# Mutating an antibody Fv against a Lucilia Roadblock/LAMTOR2 domain protein

The target is a Roadblock/LAMTOR2 domain-containing protein from the blowfly Lucilia, possibly one domain of a longer chain.

Target sequence: MPNQKKNQNKRTRAYVDEVFRQIEQKPDVTDIMILNNKGNPVKTTMENSLAIQYAGLYEILRDKVCMGLQKMDARNELIMLRLRTTKNETLIVPDGKITIVVTQNAKDGFQSA

The site spans helices, strands and loops, and the binder is an antibody Fv with a heavy chain (HC) and a light chain (LC).

Starting design: VH: QVQLQQSDAELVKPGASVKISCKASGYSGPFIYFHWVKQKPEQGLEWIGYIDPDDGYTKYNEKFKGKATLTADKSSSTAYMQLNSLTSEDSAVYFCKMSFKTYWGQGTTLTVSS VL: DIVMTQSQKFMSTSLGNRVSVTCKASQNIGFYLAWFQQKPGQSPKTLIYSENSRRSGVPDRFTGSGSGTDFTLTINNVQSEDLAEYFCQQEYSDSQTFGGGTKLEIK

Structure prediction before any mutation:
């Protein structure tokens, strides 16, 4: 389960746990998914079968947006992707070796961590 | 403050059917299943099945196929479980639970007695 | 089915002590492990989900840990209201399964 190759894996696990804890306390959050650098869920509120399916979709979306930005300006880098739909809002935030995905109700006062 | 409110206790006769409801409030996201669980004294907890309220997809524990039928009303955020051909072995407390953060309903006690 | 085993059916301890309730899964379930507390005549109350995430309102003296197959609920500074039965549950499979429970008695 945990990757035991370096101290960074232990720091990443602790960071994932802390980020998850902070986000889960917010009142409008409906789902949390944290992906590793290979696009696999390392912690989530979703059912396992859905988590696997959506992790793949989020990875593709992130990669396509990154590719588009690179083609528009090779010096640009994706910091955050905010998707607002008729049903909800999804934030996709690359954060070093992980990607944080938060789904929430679309209300005033949303704040990123 | 996610809450799952189940319908009231039922006292029914053998051979009857009953429909138990579970209404969700405080959560409206698209990524949940409603699971149903049976608990008898001294026999532990048994998973019955789940329903995806978005499209009505269900999955059942093989033990409960033919006994339980799961439905949902997306517009009212309510899941239902119908139990058919009741016998004394169906007397139990039935819980709904939501997959998001593992919330439990308060339980519905079913007593099947002549 | 994924078998969830709680080898200790009954445990007894004193106020203020630290107690550990264990749960073993028959296969690796990742982080898909929940702990819930149940008192007689009451509904289950989730303490921990996703292996180590404490539900809002659950005292921080309850902690969860695990390694994919071996999981522990630790109760520090046991209080009188902790008299209950504790269950583990896997949520890795669509076909959810439950541990047999561990009854905690407080002397």
């Amino acid at each position: 389960m945990p990757n035991q190759k370096k101290n960074q894996n232990k720091r990443t696990r602790a960071y994932v746990d802390e980020v998850f804890r902070q986000i889960e306390q917010k009142p409008d959050v409906t789902d949390i998914m944290i992906l590793n650098n290979k696009g696999n869920p390392v912690k989530t509120t979703m059912e396992n079968s859905l988590a696997i399916q959506y992790a793949g979709l989020y990875e593709i979306l992130r990669d396509k947006v990154c590719m588009g930005l690179q083609k528009m300006d090779a010096r640009n880098e994706l910091i955050m992707l905010r998707l607002r739909t008729t049903k909800n809002e999804t934030l996709i935030v690359p954060d070093g070796k992980i990607t944080i995905v938060v789904t929430q109700n679309a209300k005033d006062g949303f704040q990123s961590a | 403050q996610v809450q799952l409110q189940q319908s009231d206790a039922e006292l029914v006769k053998p051979g009857a059917s009953v429909k138990i409801s579970c209404k969700a409030s405080g959560y409206s996201g698209p990524f949940i299943y409603f699971h149903w669980v049976k608990q008898k004294p001294e026999q532990g907890l048994e998973w019955i099945g789940y329903i995806d309220p978005d499209d009505g997809y269900t999955k059942y524990n093989e033990k409960f196929k033919g006994k339980a039928t799961l439905t949902a009303d997306k517009s009212s955020s309510t899941a239902y479980m119908q139990l058919n051909s009741l016998t004394s072995e169906d007397s139990a407390v039935y819980f709904c639970k939501m997959s998001f953060k593992t919330y439990w309903g308060q339980g519905t006690t079913l007593t099947v007695s002549s | 089915d994924i078998v969830m085993t709680q080898s200790q059916k009954f445990m007894s301890t004193s106020l203020g002590n630290r107690v550990s309730v264990t749960c073993k899964a028959s296969q690796n379930i990742g982080f898909y492990l929940a702990w819930f507390q149940q008192k007689p005549g009451q509904s289950p109350k989730t303490l921990i989900y996703s292996e180590n995430s404490r539900r809002s309102g659950v005292p921080d003296r309850f902690t969860g840990s695990g390694s994919g197959t071996d999981f522990t609920l630790t109760i520090n500074n046991v209080q009188s209201e902790d008299l209950a039965e504790y269950f583990c549950q896997q949520e890795y499979s669509d076909s959810q399964t439950f541990g047999g429970g561990t009854k905690l008695e407080i002397k």

Central to the site is target stretch P41 to L50, which runs from a strand through a loop into a helix. A helical face carrying R13, D17, F20 and E24 adds to it, as does a patch around T30, D31, Y54 and T103.

Binder residues always carry HC or LC, and residues without a prefix belong to the target. Numbering is sequential along each chain and follows no antibody scheme. All structures and binding outcomes here are computational estimates, and none has been measured.

## Variant 1: LC Y32H

With LC Y32H, predicted affinity decreases sharply from the starting design. The CDR-L1 tyrosine rests against T44 and N48 and hydrogen bonds to the M46 backbone. Histidine is shorter and may be unable to span these residues, although the mutant cannot be placed reliably enough to tell. The starting design remains the current lead.

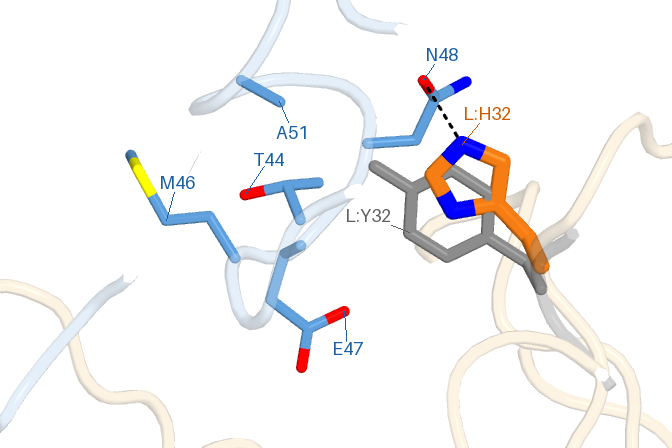
LC Y32H near target T44, M46 and N48, with the old side chain in gray, the new one in orange and target residues in blue. Dashes in these pictures mark polar contacts in a single prediction; the description keeps to bonds found in a majority of the models.

## Variant 2: HC Y27N + LC S53N

Pairing HC Y27N with LC S53N decreases predicted affinity. In the current lead, HC Y27 in CDR-H1 lies against T30 and hydrogen bonds to its backbone, while LC S53 in CDR-L2 touches F20 and bonds to K43. Asparagine removes a ring at the first position and adds bulk at the second. Either could hurt, and the modelled binding mode is too uncertain to separate them. Neither is kept.

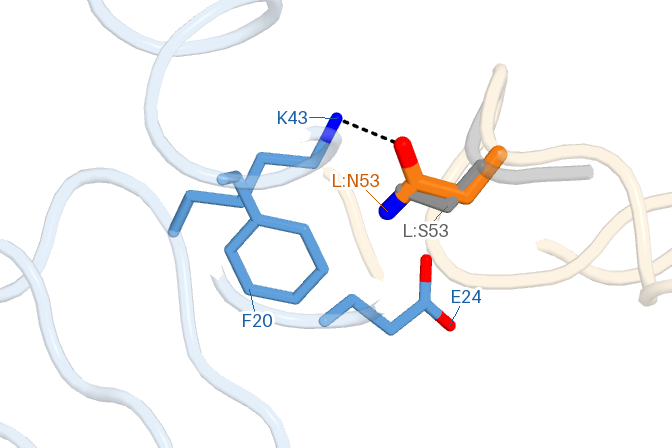
LC S53N with target F20, E24 and K43.

## Variant 3: HC P30L + LC E91S

Predicted affinity increases with HC P30L + LC E91S. The CDR-H1 proline only grazes N88, whereas leucine settles against both K87 and N88. In CDR-L3, the glutamate has marginal contact with E47 and N48, and its serine replacement forms a backbone-to-backbone hydrogen bond with N48.

Nearby, LC Y32 switches its hydrogen bond from M46 to N48 and LC F31 reaches P41, while HC Y27 loses its bond to T30. Extra nonpolar contact and removal of a negative charge beside E47 are both plausible causes. The pair is carried forward as the current lead.

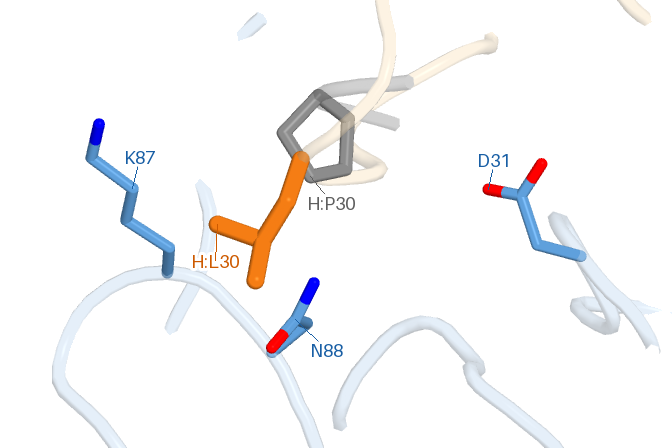
HC P30L beside target D31, K87 and N88.

## Variant 4: HC F100T + HC K101R

The CDR-H3 pair HC F100T + HC K101R increases predicted affinity. Both original residues lean on T45. Threonine gives up most of that contact, while arginine keeps it and adds a hydrogen bond to the V29 backbone. HC L30 also trades K87 for T103 and bonds to D31 through its backbone.

Arginine offers more hydrogen-bond donors than lysine, which may suit the backbone here, but the smaller threonine could also let the loops settle differently. Both mutations join the current lead.

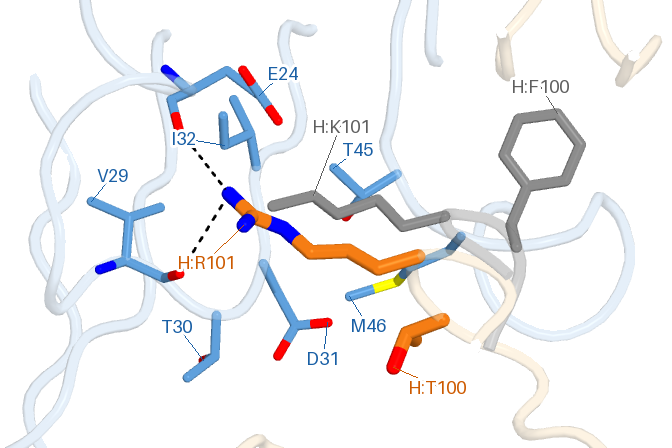
HC F100T + HC K101R among target E24, V29, D31 and T45.

## Variant 5: HC F31E + HC Y33V + LC G30E

Together, HC F31E + HC Y33V + LC G30E bring an increase in predicted affinity. In CDR-H1, HC F31 contacts Y54 and HC Y33 contacts L50. Afterwards HC E31 only skims those residues, and HC V33 has no consistent partner. LC position 30, in CDR-L1, has none before or after.

The one gain is a salt bridge from HC K97 to E47. Removing two rings might help the heavy chain seat itself, but the contacts explain this result poorly. All three mutations pass into the current lead.

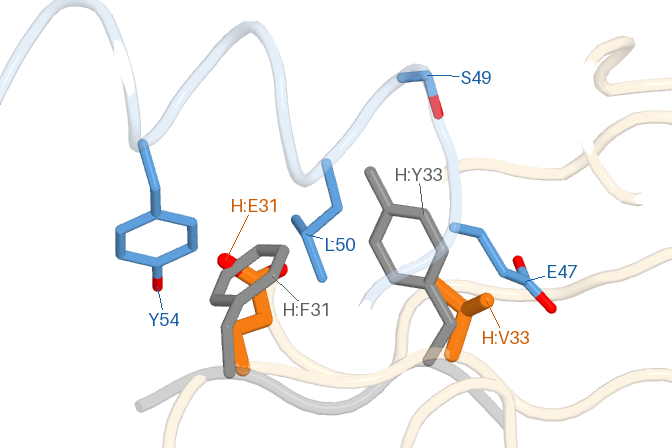
HC F31E + HC Y33V near target E47, L50 and Y54.

## Variant 6: LC Y32R + LC S91A

A large decrease in predicted affinity follows LC Y32R + LC S91A. In the current lead, LC Y32 covers T44, E47 and N48 and hydrogen bonds to N48, while LC S91 touches E47 and bonds to the N48 backbone. The variant has no dependable modelled arrangement. Alanine can in principle keep a backbone bond, so replacing the flat ring with a flexible cation seems the likelier cause, though it is not isolated. The pair is dropped.

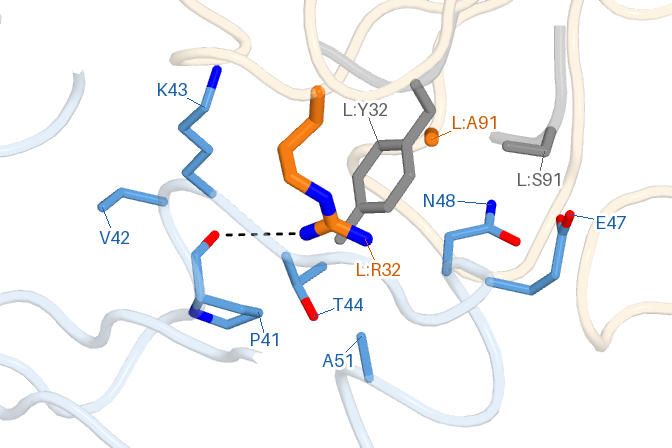
LC Y32R + LC S91A with target T44, E47 and N48.

## Variant 7: HC S28Q + LC R54F

Predicted affinity decreases with HC S28Q + LC R54F. The CDR-H1 serine hydrogen bonds to N105 and, through its backbone, to N88. Glutamine keeps the N88 bond but merely rests on N105, bonding instead to the A106 backbone. LC position 54 in CDR-L2 only brushes E24 with either side chain.

Elsewhere, E47 loses its packing with HC H35 and its salt bridge with HC K97. The longer glutamine may shift CDR-H1, but the phenylalanine cannot be excluded as a cause. The current lead stands.

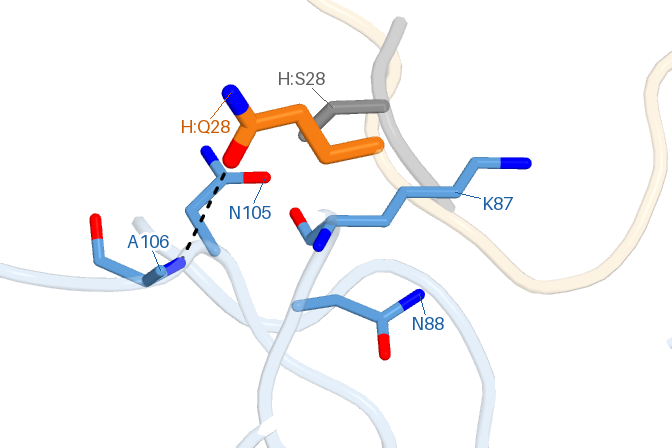
HC S28Q alongside target N88, N105 and A106.

## Variant 8: LC N52Q + LC S53W

LC N52Q + LC S53W decreases predicted affinity steeply. In CDR-L2, LC N52 hydrogen bonds to both D17 and K43, and LC S53 also bonds to K43. Glutamine retains only the D17 bond, and tryptophan lies across D17, F20 and K43 without bonding. The backbone bond from LC S50 to K43 disappears too, as do HC H35 packing and the HC K97 salt bridge at E47.

Added surface apparently cannot compensate for stripping K43 of its polar partners. Neither mutation is retained.

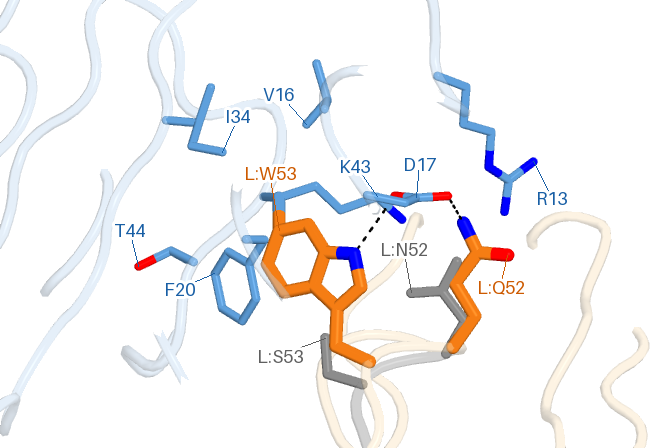
LC N52Q + LC S53W facing target D17, F20 and K43.

## Variant 9: HC I32L

Predicted affinity is essentially unchanged by HC I32L. Neither isomer makes lasting contact with the target from this CDR-H1 position, which probably explains the tolerance. LC Y49 gains contact with E24, and the HC K97 salt bridge to E47 is lost, suggesting that this bridge is dispensable. The current lead keeps isoleucine.

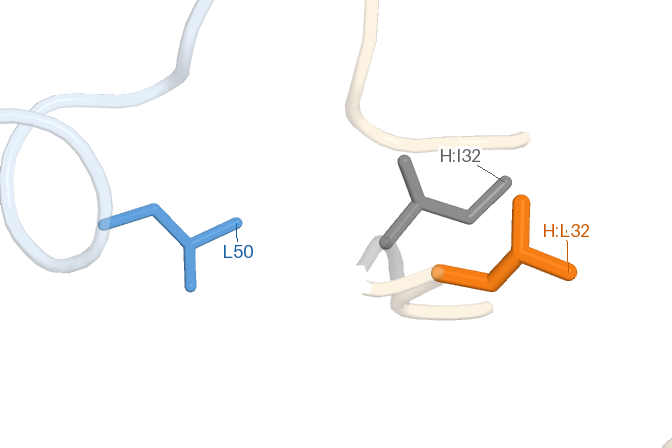
HC I32L with target L50.

## Variant 10: LC S53Q + LC Y92I

With LC S53Q + LC Y92I, predicted affinity decreases. Glutamine touches F20 and K43 but lacks the serine's hydrogen bond to K43. In CDR-L3, isoleucine preserves both the tyrosine's contact with N48 and its backbone bond to that residue. LC Y32, meanwhile, loses touch with T44.

The missing K43 bond echoes variant 8 and is a reasonable explanation, although LC Y92I may contribute. Both are set aside.

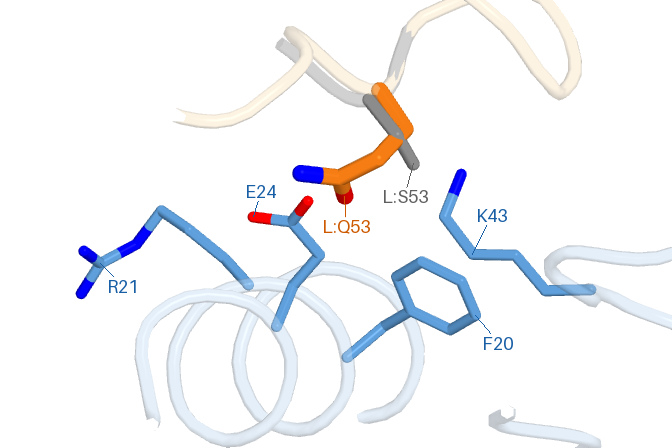
LC S53Q near target F20, R21, E24 and K43.

## Variant 11: HC S28T + LC Q96N

HC S28T + LC Q96N leaves predicted affinity about level. Threonine retains a short hydroxyl side chain and the bonds to N88 and N105, the second of which glutamine loses in variant 7. In CDR-L3, the shorter asparagine gives up the hydrogen bond from LC Q96 to E47 at little apparent cost. The current lead is unchanged.

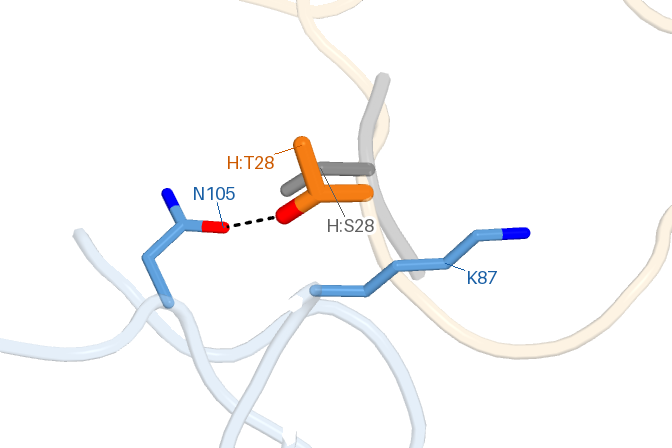
HC S28T beside target K87 and N105.

## Variant 12: HC I32L + LC S53K

Predicted affinity decreases greatly with HC I32L + LC S53K. Because HC I32L alone is neutral in the same background, the lysine is most likely responsible. It replaces a small hydrogen-bond partner of K43 with a long, positively charged chain next to F20. Crowding and repulsion from K43 are both plausible, though no trustworthy structure emerges to show either. The variant is discarded.

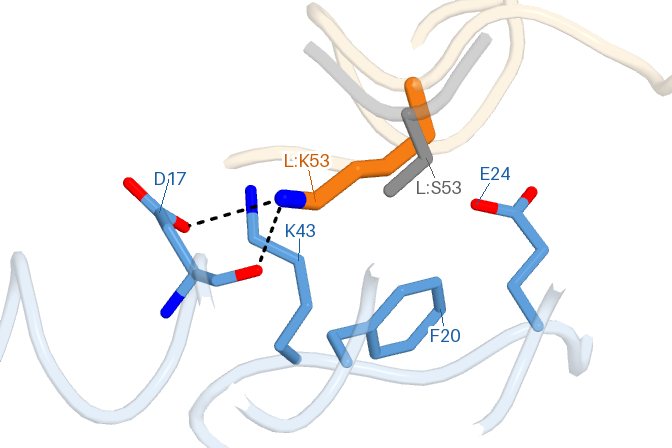
LC S53K among target D17, F20, E24 and K43.

## Variant 13: LC Y32H

LC Y32H, now made in the lead from variant 5, again decreases predicted affinity, though less severely than in variant 1. Histidine keeps the contact and hydrogen bond with N48 but no longer covers T44 or E47. HC S28 also loses its backbone bond to N88. Bonding to N48 therefore seems insufficient, and the reach of the larger ring probably matters. Tyrosine stays.

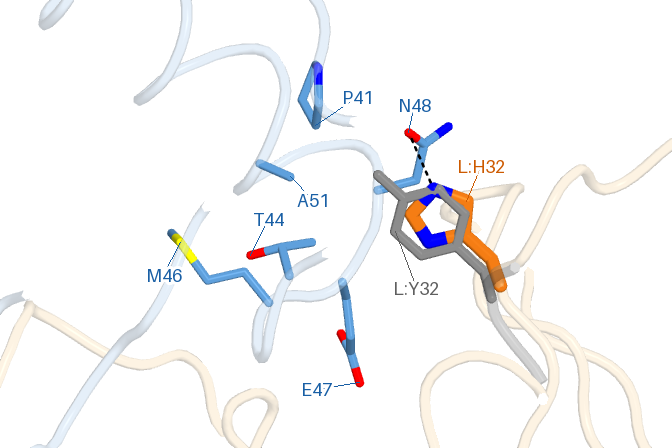
LC Y32H with target T44, E47 and N48.

## Variant 14: HC S99T

Predicted affinity holds roughly steady with HC S99T. Serine and threonine both sit against E47 from CDR-H3, so the extra methyl appears tolerated. HC E31 gains contact with Y54, while HC H35 packing and the HC K97 salt bridge at E47 are lost, along with the bond from LC Y49 to E24. These shifts may be minor or may offset each other. Serine is retained.

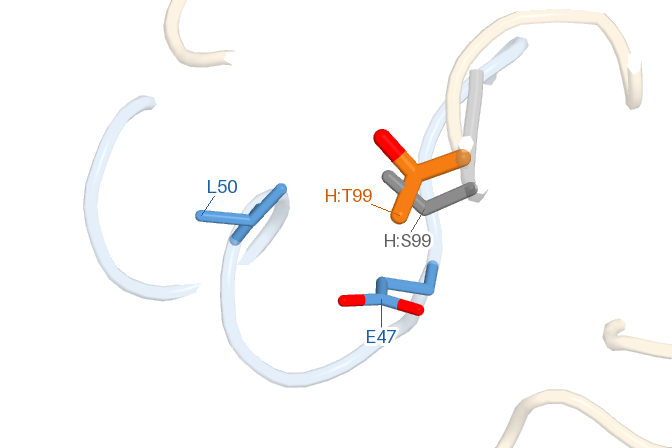
HC S99T next to target E47 and L50.

## Variant 15: LC R55L

LC R55L increases predicted affinity. The CDR-L2 arginine makes only glancing contact with E24, and leucine has no persistent target partner. The gains lie elsewhere: HC E31 hydrogen bonds to Y54 and HC T100 closes onto T45, while HC S28 loses its backbone bond to N88.

The effect looks indirect, perhaps through how the loops or the two chains sit together, and the local contacts do not explain it. This variant becomes the current lead.

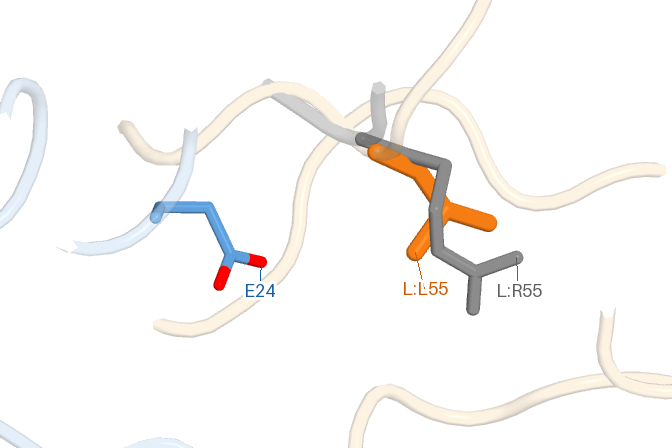
LC R55L with target E24.

## Variant 16: HC T100D + LC Y32F

HC T100D + LC Y32F produces a large decrease in predicted affinity. In the current lead, HC T100 touches T45, and LC Y32 spans T44, E47 and N48. Phenylalanine lacks the hydroxyl available for bonding to N48, while aspartate brings negative charge toward a region containing D31 and E47. The complex is not modelled with confidence, so either or both may be responsible. Neither is adopted.

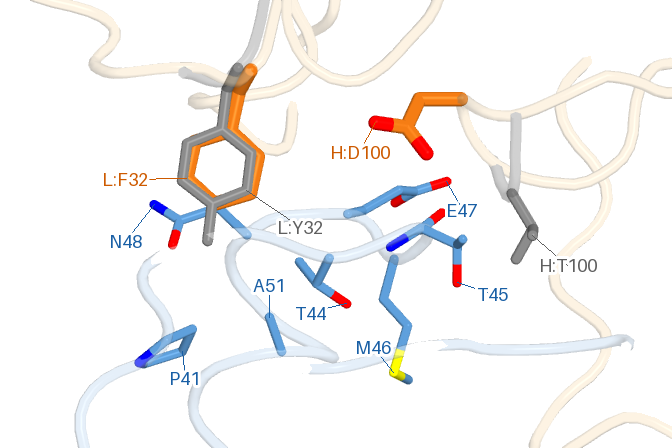
HC T100D + LC Y32F around target T44, T45, E47 and N48.

## The resulting design

The best design is variant 15, which carries HC P30L + F31E + Y33V + F100T + K101R and LC G30E + R55L + E91S. Its predicted affinity is far above that of the starting design, and its interface is modelled with confidence.

Final sequence: VH: QVQLQQSDAELVKPGASVKISCKASGYSGLEIVFHWVKQKPEQGLEWIGYIDPDDGYTKYNEKFKGKATLTADKSSSTAYMQLNSLTSEDSAVYFCKMSTRTYWGQGTTLTVSS VL: DIVMTQSQKFMSTSLGNRVSVTCKASQNIEFYLAWFQQKPGQSPKTLIYSENSRLSGVPDRFTGSGSGTDFTLTINNVQSEDLAEYFCQQSYSDSQTFGGGTKLEIK

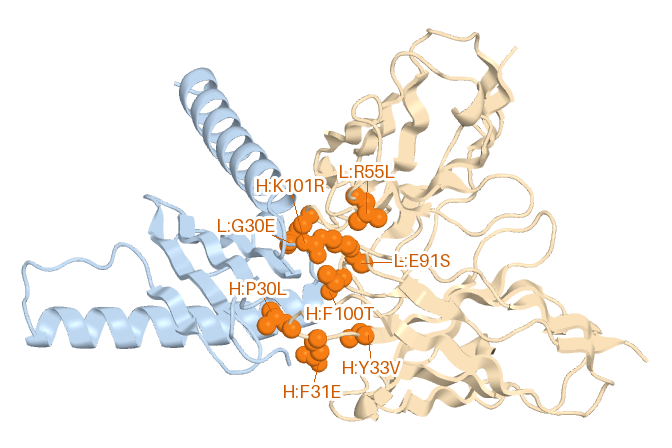
The whole final complex, with the target in pale blue, the binder in pale orange and side chains that differ from the start as orange spheres.

## What the predictions favor against this target

Along target P41 to N48, the predictions favor aromatic cover combined with hydrogen bonds. LC F31 lies over P41 to T44, and LC Y32 spans T44, E47 and N48. Every variant replacing that tyrosine has lower predicted affinity, although only histidine is tested alone. LC S91 and LC Y92 hold N48 through their backbones, while HC H35 and LC Q96 supply polar partners for E47.

Around D17 and K43, short polar side chains are preferred, namely LC S50, LC N52 and LC S53, with LC E51 pairing with R13 nearby. Every larger residue at LC position 53 accompanies a predicted decrease, always alongside a second mutation, and the case against lysine is the clearest.

On the heavy chain, the favored combination includes nonpolar HC L30 against M46, Y54 and T103, and HC R101 forming a salt bridge with E24 and bonds to the target backbone. A small hydroxyl residue at HC position 28 suits N105. The original rings at HC positions 31, 33 and 100 appear unnecessary.

The predictions argue against replacing LC Y32, adding bulk or positive charge beside K43 and, more tentatively, placing acidic residues at LC position 91 or HC position 100.